The target was large ribosomal subunit protein uL18 from Sulfurimonas denitrificans, or possibly one domain of it. Its site combined an alanine-rich helical patch with a highly charged helix and loop at the C terminus.

Target sequence: MKAKVLKSKIANRLKRKRRIRAKISGCASLPRVSVFRSNRYLSVQAINDATATTLTSLSSKATGHKANKEGGAALGAAFAAKLKEVGISQIVFDRNGYQYHGVIAAFGDALRENEIKF

Starting antibody Fv: VH: QVQLVQSGAEVKKPGASVKVSCKASGYISIYSNAHWVRQAPGQGLEWMGYIVLYFGTTKYNEKFRGKATMTSDTSASTAYMELSSLRSDDTAVYYCARKLKGSFTAGYWGQGTTVTVSS VL: DIVMTQSPSTLSASVGDRVTITCKASQDIDYYLAWYQQKPGKAPKLLISDADTLQSGVPSRFSGSGSGTEFTLTISSLQPDDFATYFCQQLWDLPRTFGQGTKLEIK

This is the structural model for those sequences.
Amino acid sequence: MKAKVLKSKIANRLKRKRRIRAKISGCASLPRVSVFRSNRYLSVQAINDATATTLTSLSSKATGHKANKEGGAALGAAFAAKLKEVGISQIVFDRNGYQYHGVIAAFGDALRENEIKF
Amino acid sequence: QVQLVQSGAEVKKPGASVKVSCKASGYISIYSNAHWVRQAPGQGLEWMGYIVLYFGTTKYNEKFRGKATMTSDTSASTAYMELSSLRSDDTAVYYCARKLKGSFTAGYWGQGTTVTVSS
Amino acid sequence: DIVMTQSPSTLSASVGDRVTITCKASQDIDYYLAWYQQKPGKAPKLLISDADTLQSGVPSRFSGSGSGTEFTLTISSLQPDDFATYFCQQLWDLPRTFGQGTKLEIK
Repeated sequence: MKAKVLKSKIANRLKRKRRIRAKISGCASLPRVSVFRSNRYLSVQAINDATATTLTSLSSKATGHKANKEGGAALGAAFAAKLKEVGISQIVFDRNGYQYHGVIAAFGDALRENEIKF
Repeated sequence: QVQLVQSGAEVKKPGASVKVSCKASGYISIYSNAHWVRQAPGQGLEWMGYIVLYFGTTKYNEKFRGKATMTSDTSASTAYMELSSLRSDDTAVYYCARKLKGSFTAGYWGQGTTVTVSS
Repeated sequence: DIVMTQSPSTLSASVGDRVTITCKASQDIDYYLAWYQQKPGKAPKLLISDADTLQSGVPSRFSGSGSGTEFTLTISSLQPDDFATYFCQQLWDLPRTFGQGTKLEIK
């Protein structure tokens, strides 16, 4: 990959990240999606920060996968389905300060591939 | 290297049905969507809907509800679309499309399947 | 449904020309817009995602800009390989909708 193409990809990703950070607080129509990791499982919640309520949640235990890249992808696809069931197609993705890499990236990539905007 | 290979051209009479296949070679997540797009002769592109291969869940453009039925075979990395009660205005090229990794946008496209409906 | 309107419908140009194609959305779609190139008998080819992100393998003479309701595709110095039909697509809402296309012809 040429340096220009790599810099363009990094710049585009940073532009999207800045928009998300500017909207870190979620609401009912644009909830904050936060991913939690344990030693064995991943879990995710969609949170309405205006009311301090969880709109929907899912665990990798329920999908039958471990906390790895495959489990991240499966969780992302399954959670996208749950979001669509409650009428949500756009979110604020909260990485909790961790890098968009590995399992977190697998989850986020699957959300986008499944029609969830962020 | 990802390729989408669609089934061959079909010539059908009005009232018949046709089933188009789209098989992926190379790695594409089974947890992502396969989209179907049609293009009538000399016309633009029209989104028909998608299916999630692994879950079999579908979303149709309302224009094609009842006309198109999307199914999948996850073990074969294959999406299918069946068109029923064919009419002459169903004559078109039908494309399948899959998203690039981590993208909202379709970057992998099949070669297209021409369906011709004539008496 | 979000209506995508392209202009012009047909564009005649010579090799070396700078060309601009416009796509207007019937509502705010933020940056959720893609540009495709299609040659006769071929599938669409993705050129630009997210309004301005050039896809790998696409020549740098192609660029995209815009947000909200108005978007442009620019070819800075037209090459023989660029004579094709170009489509925009919105990815903000379902159903996904395309512009009607812009046919770029040799002058």

All structures and binding effects described here were predicted computationally, and none was measured. Binder residues are marked HC (heavy chain) or LC (light chain), unmarked residues belong to the target, and numbering is sequential along each chain.

In round 1, HC Lys99 to Arg was computed to be strongly unfavorable. The lysine had rested against Glu113 and formed a salt bridge with Glu115, whereas the mutant could not be placed reliably on the target. Charge was conserved, so the bulkier guanidinium group may have fitted poorly.

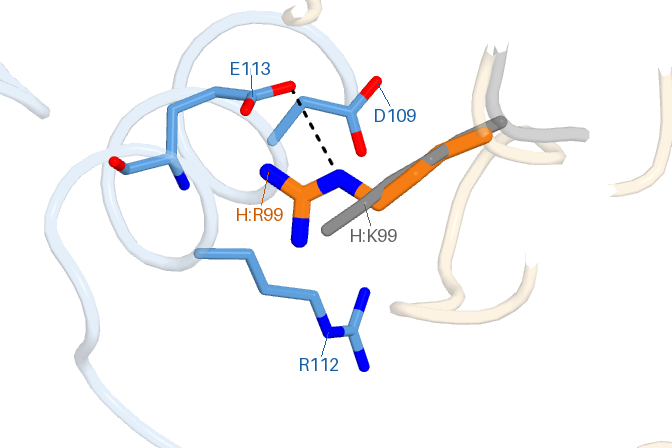
HC Lys99 to Arg is shown near Asp109, Arg112 and Glu113, with the old side chain gray, the new one orange and target residues blue. Here and below, any dashes link polar atoms that lie close in one sampled model; a bond that most other predictions lack is treated as absent in the text.

Round 2 combined HC Gly102 to Asp with LC Trp92 to Glu, a pair computed to be strongly unfavorable. The glycine backbone had hydrogen-bonded to Glu113, while the tryptophan had contacted Gln90 and Lys117. No dependable complex emerged. Added negative charge near an acidic surface was a plausible cause, although this round could not separate the mutations.

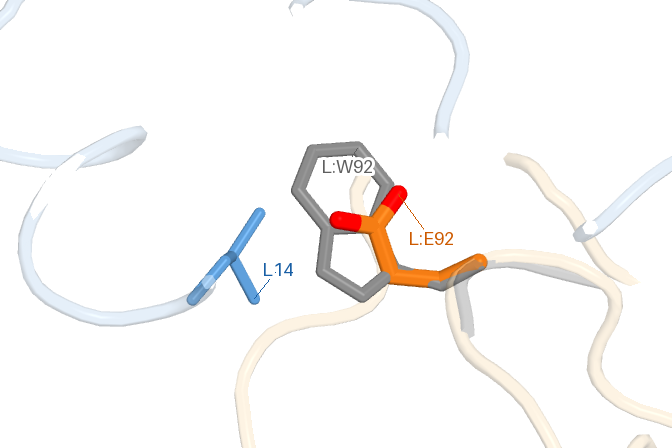
LC Trp92 to Glu is shown with Leu14.

HC Lys99 to His, in round 3, was computed to be favorable. Histidine kept the packing against Glu113, replaced the Glu115 salt bridge with a hydrogen bond and added another to the Glu113 backbone. HC Asn33 also gained a main-chain hydrogen bond with Glu113 and contact with Asn114, and LC Asp52 paired with Arg16. The compact polar ring apparently suited this spot better than a flexible cation, and it entered the working design.

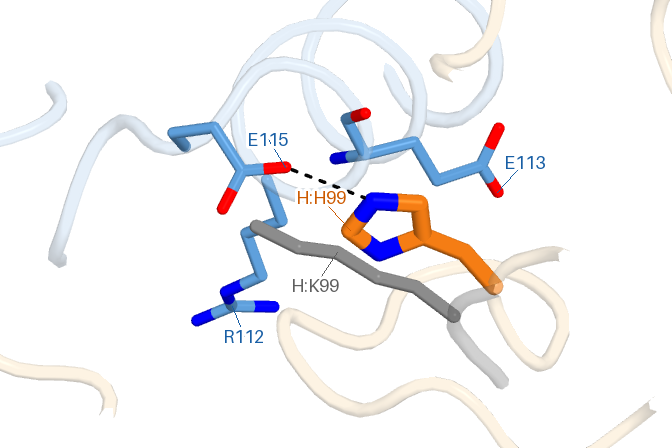
HC Lys99 to His is shown with Arg112, Glu113 and Glu115.

Round 4 changed LC Tyr32 to Trp, which was computed to be slightly favorable. Both rings lay against Lys117, and the broader indole may have covered its aliphatic stem a little better. Although LC Tyr31 lost contact with Arg16, the mutation was carried forward.

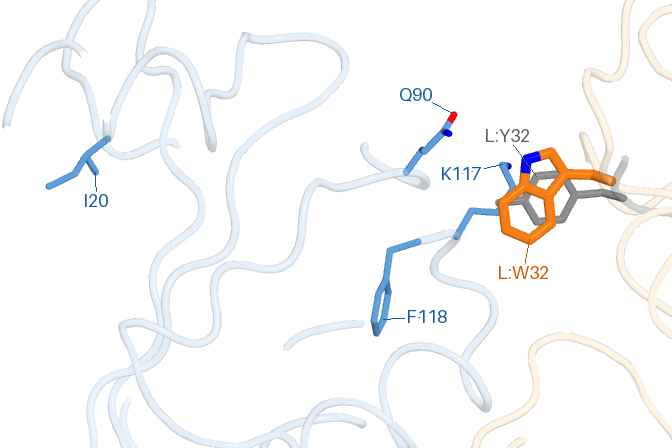
LC Tyr32 to Trp is shown with Ile20, Gln90, Lys117 and Phe118.

In round 5, LC Trp92 to Tyr was computed to be roughly neutral. The backbone hydrogen bond to Lys117 survived, but packing against that residue did not. New contacts elsewhere, including a salt bridge between LC Asp30 and Arg19, may have compensated. The working design kept tryptophan.

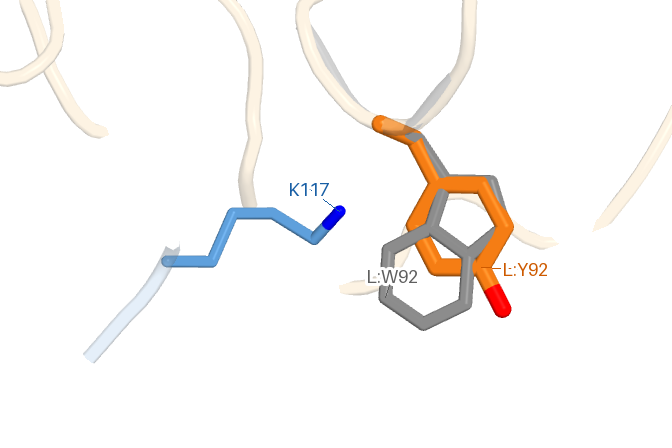
LC Trp92 to Tyr is shown beside Lys117.

Round 6 paired HC Phe104 to Arg with LC Trp92 to Tyr, and the computed effect was again negligible. The phenylalanine had lain across Glu115, Ile116 and Lys117, whereas arginine contacted Arg112 and Lys117. The tyrosine this time preserved both interactions with Lys117. A ring thus seemed dispensable at HC 104, but neither mutation was retained.

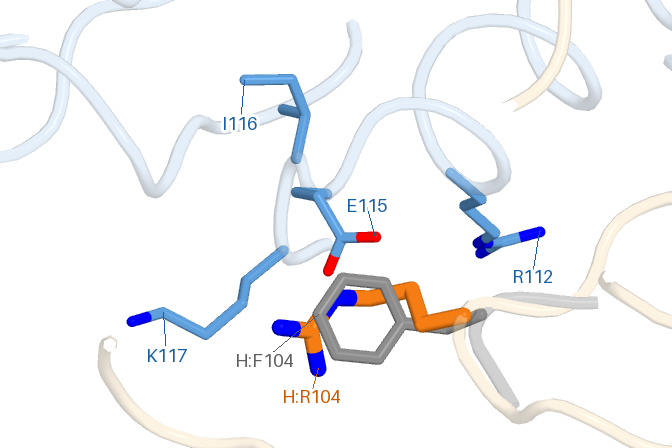
HC Phe104 to Arg is shown with Arg112, Glu115, Ile116 and Lys117.

Together, HC Ser103 to Tyr and HC Phe104 to Tyr were computed to be unfavorable in round 7. HC 103 still only grazed Arg112 and Glu113, and HC 104 kept the same partners, so the added bulk found no new ones. Among shifts elsewhere, HC Tyr50 lost its hydrogen bond to Lys84 and LC Arg18 approached the like-charged Lys4. Either could have contributed, and the pair was discarded.

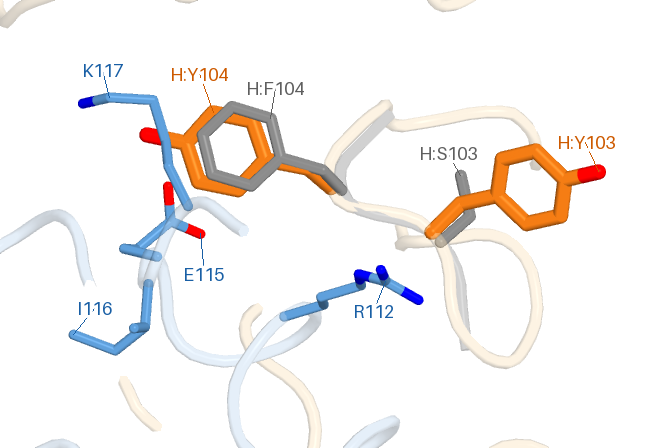
HC Ser103 to Tyr and HC Phe104 to Tyr are shown with Arg112, Glu115, Ile116 and Lys117.

For HC His99 to Asn, in round 8, the computed effect was strongly unfavorable. Histidine had linked Glu113 and Glu115, but asparagine yielded no trustworthy binding geometry. Hydrogen-bonding ability alone appeared insufficient, perhaps because the amide lacked the ring's reach and shape.

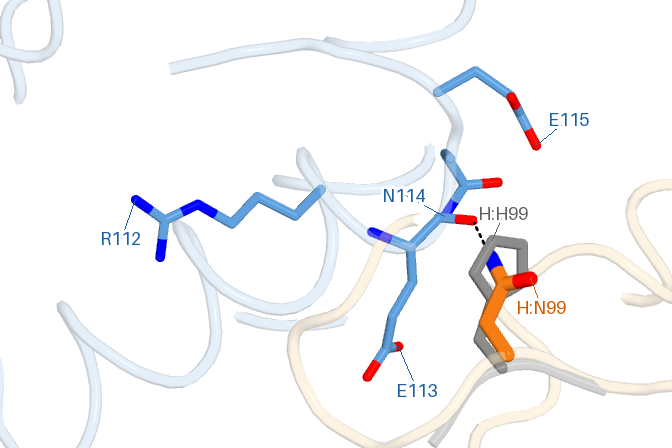
HC His99 to Asn is shown with Arg112, Glu113, Asn114 and Glu115.

Round 9 introduced LC Trp32 to Gln, computed to be strongly unfavorable. Glutamine still touched Lys117 and even added a hydrogen bond to Gln90. However, LC Trp92 lost its backbone bond to Lys117, and HC Tyr31 disengaged from Glu70. An aromatic residue at LC 32 may therefore have helped seat the whole interface.

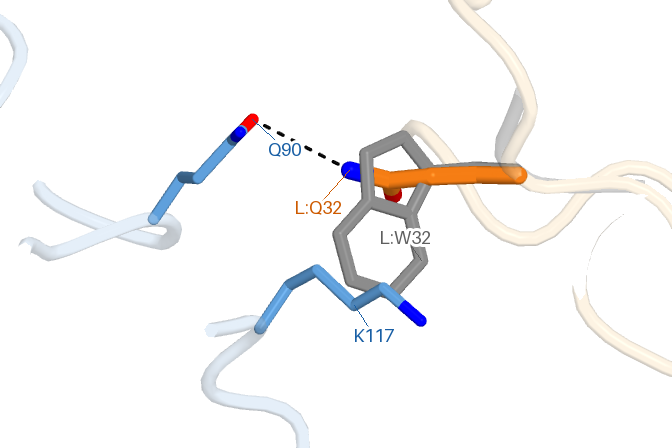
LC Trp32 to Gln is shown with Gln90 and Lys117.

In round 10, HC Phe55 to Lys was computed to be strongly unfavorable. The phenyl ring in the second HC binding loop had covered Ala77 and Ala78, and without it the binder's placement became uncertain. Alanine methyl groups offer a charged amine no partner, which probably explained the penalty.

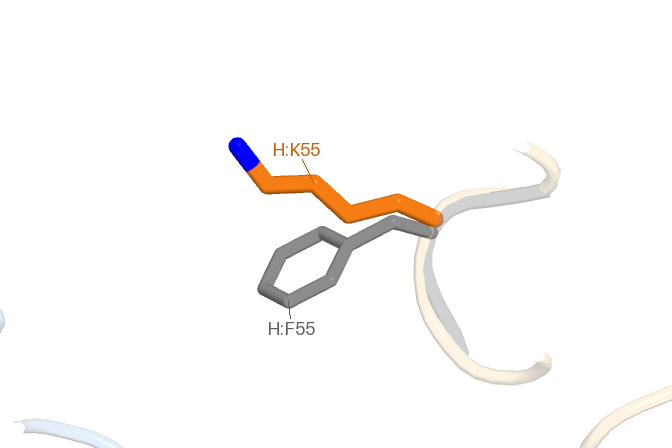
HC Phe55 to Lys is shown, with no target residue near enough to be drawn.

HC Tyr31 to Ala, in round 11, was also computed to be strongly unfavorable. Tyrosine had hydrogen-bonded to Glu70 and spread across Glu70, Ala73 and Ala74. Alanine kept the backbone bond to Asn114 but packed only against Ala77, and the hydrogen bonds from HC Asn33 to Glu113 and HC Tyr50 to Lys84 disappeared. A methyl group seemed too small for this helical surface.

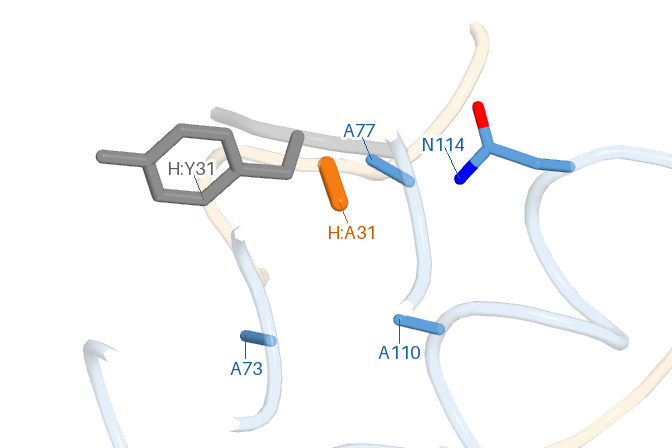
HC Tyr31 to Ala is shown with Ala73, Ala77, Ala110 and Asn114.

Round 12 joined HC His99 to Leu with LC Trp32 to Tyr and was computed to be unfavorable. Leucine still leaned on Glu113 but made neither of histidine's hydrogen bonds. The bonds from HC Asn33 to Glu113 and HC His35 to Glu115 also vanished, although HC Tyr50 gained one to Glu115. The restored LC tyrosine kept contact with Lys117. A thinner polar network was a likely cause, but undoing round 4 may have contributed.

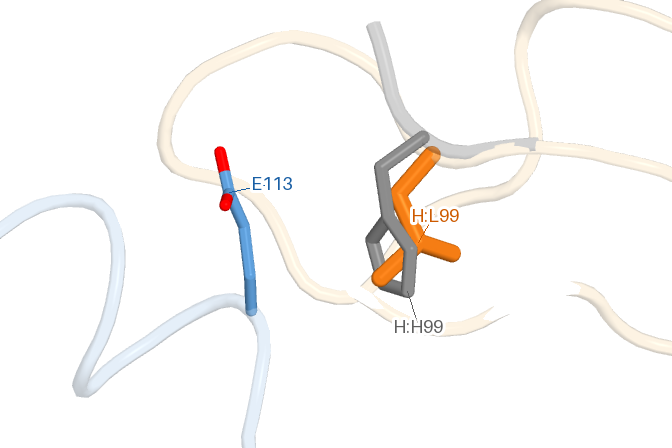
HC His99 to Leu is shown beside Glu113.

In round 13, HC Tyr31 to Trp with HC His35 to Tyr was computed to be unfavorable. Both positions kept their hydrogen bonds, and tryptophan reached His65 and Ala77, so their own contacts did not explain the result. Nearby, HC Ser32 and HC Asn33 lost interactions with Glu113, suggesting that one or both larger rings had displaced the first HC binding loop.

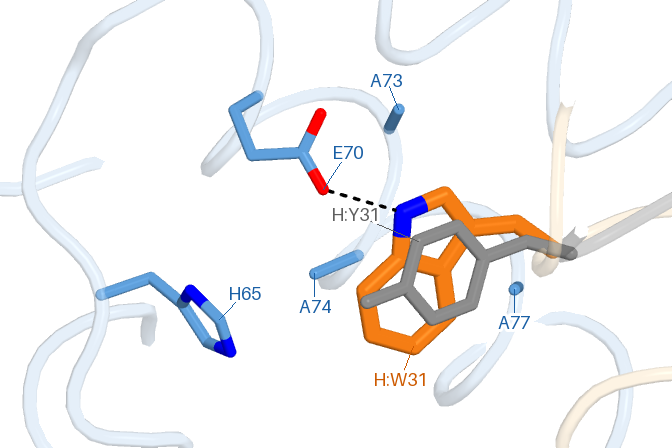
HC Tyr31 to Trp is shown with His65, Glu70, Ala73, Ala74 and Ala77.

Round 14 made HC Gly102 to Asp alone, and it was computed to be strongly unfavorable. As in round 2, no reliable complex was obtained, so this mutation sufficed for the predicted disruption. Where the glycine backbone had bonded to Glu113, aspartate probably brought crowding, charge repulsion or backbone strain.

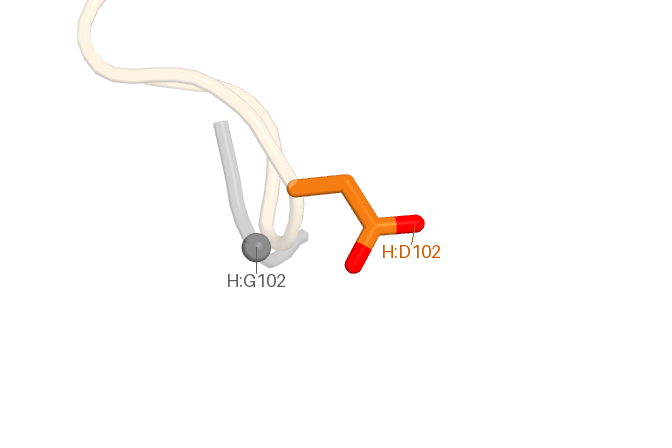
HC Gly102 to Asp is shown, with no target residue within drawing range.

In round 15, HC Asn33 to Ser with HC Phe104 to Gln was computed to be favorable. Serine gave up contact with Asn114 but kept the bonds to Glu113 and Glu115 and added one to the Glu113 backbone. Glutamine retained the packing along Glu115, Ile116 and Lys117 and extended it to Arg112. HC His35 gained packing against Glu115 and LC Trp32 against Phe118, while LC Arg96 lost its salt bridge to Glu115. Neutral polar groups seemed to suit this charged stretch, although neither mutation could be credited alone. Both were kept.

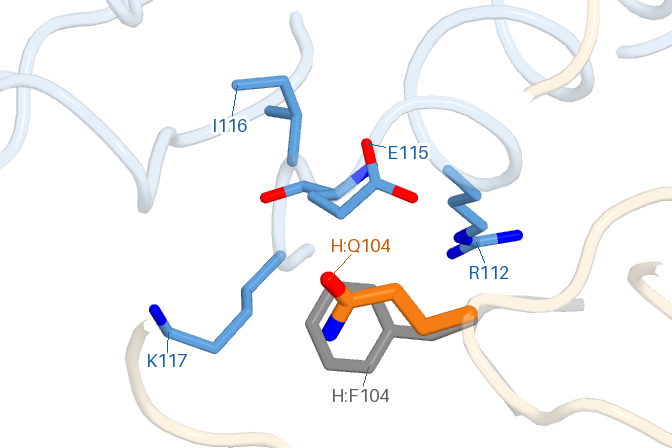
HC Phe104 to Gln is shown with Arg112, Glu115, Ile116 and Lys117.

The resulting design was the best overall and was computed to be far more favorable than the start, with a confidently predicted interface. It carried HC Ser33, HC His99, HC Gln104 and LC Trp32.

Final sequence: VH: QVQLVQSGAEVKKPGASVKVSCKASGYISIYSSAHWVRQAPGQGLEWMGYIVLYFGTTKYNEKFRGKATMTSDTSASTAYMELSSLRSDDTAVYYCARHLKGSQTAGYWGQGTTVTVSS VL: DIVMTQSPSTLSASVGDRVTITCKASQDIDYWLAWYQQKPGKAPKLLISDADTLQSGVPSRFSGSGSGTEFTLTISSLQPDDFATYFCQQLWDLPRTFGQGTKLEIK

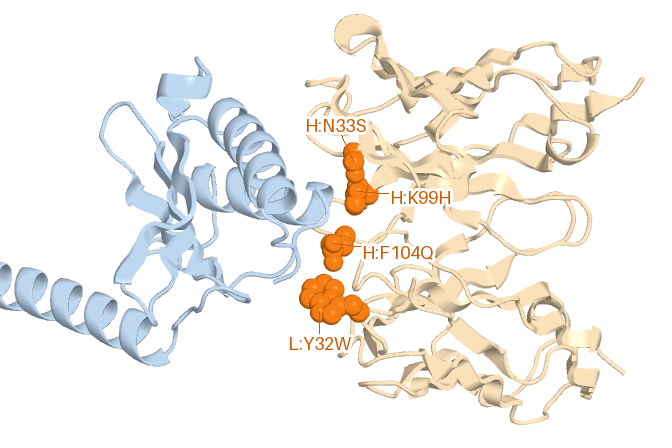
The final complex is shown with the target pale blue, the binder pale orange and side chains differing from the start as orange spheres.

The predictions favored a closely fitted hydrogen-bond network around Glu113 and Glu115, supplied by histidines at HC 99 and HC 35, a small polar residue at HC 33 and glycine at HC 102. They favored aromatic side chains on either side: HC Tyr31 and HC Phe55 on the alanine-rich helix, and LC Trp32 with tryptophan or tyrosine at LC 92 around Lys117. HC 104 accepted glutamine, while HC Lys101 paired with Asp109 and HC Tyr50 bonded to Lys84. The predictions argued against removing those flanking rings, placing an acid at HC 102, enlarging residues around the polar network, or choosing HC 99 by charge or polarity alone.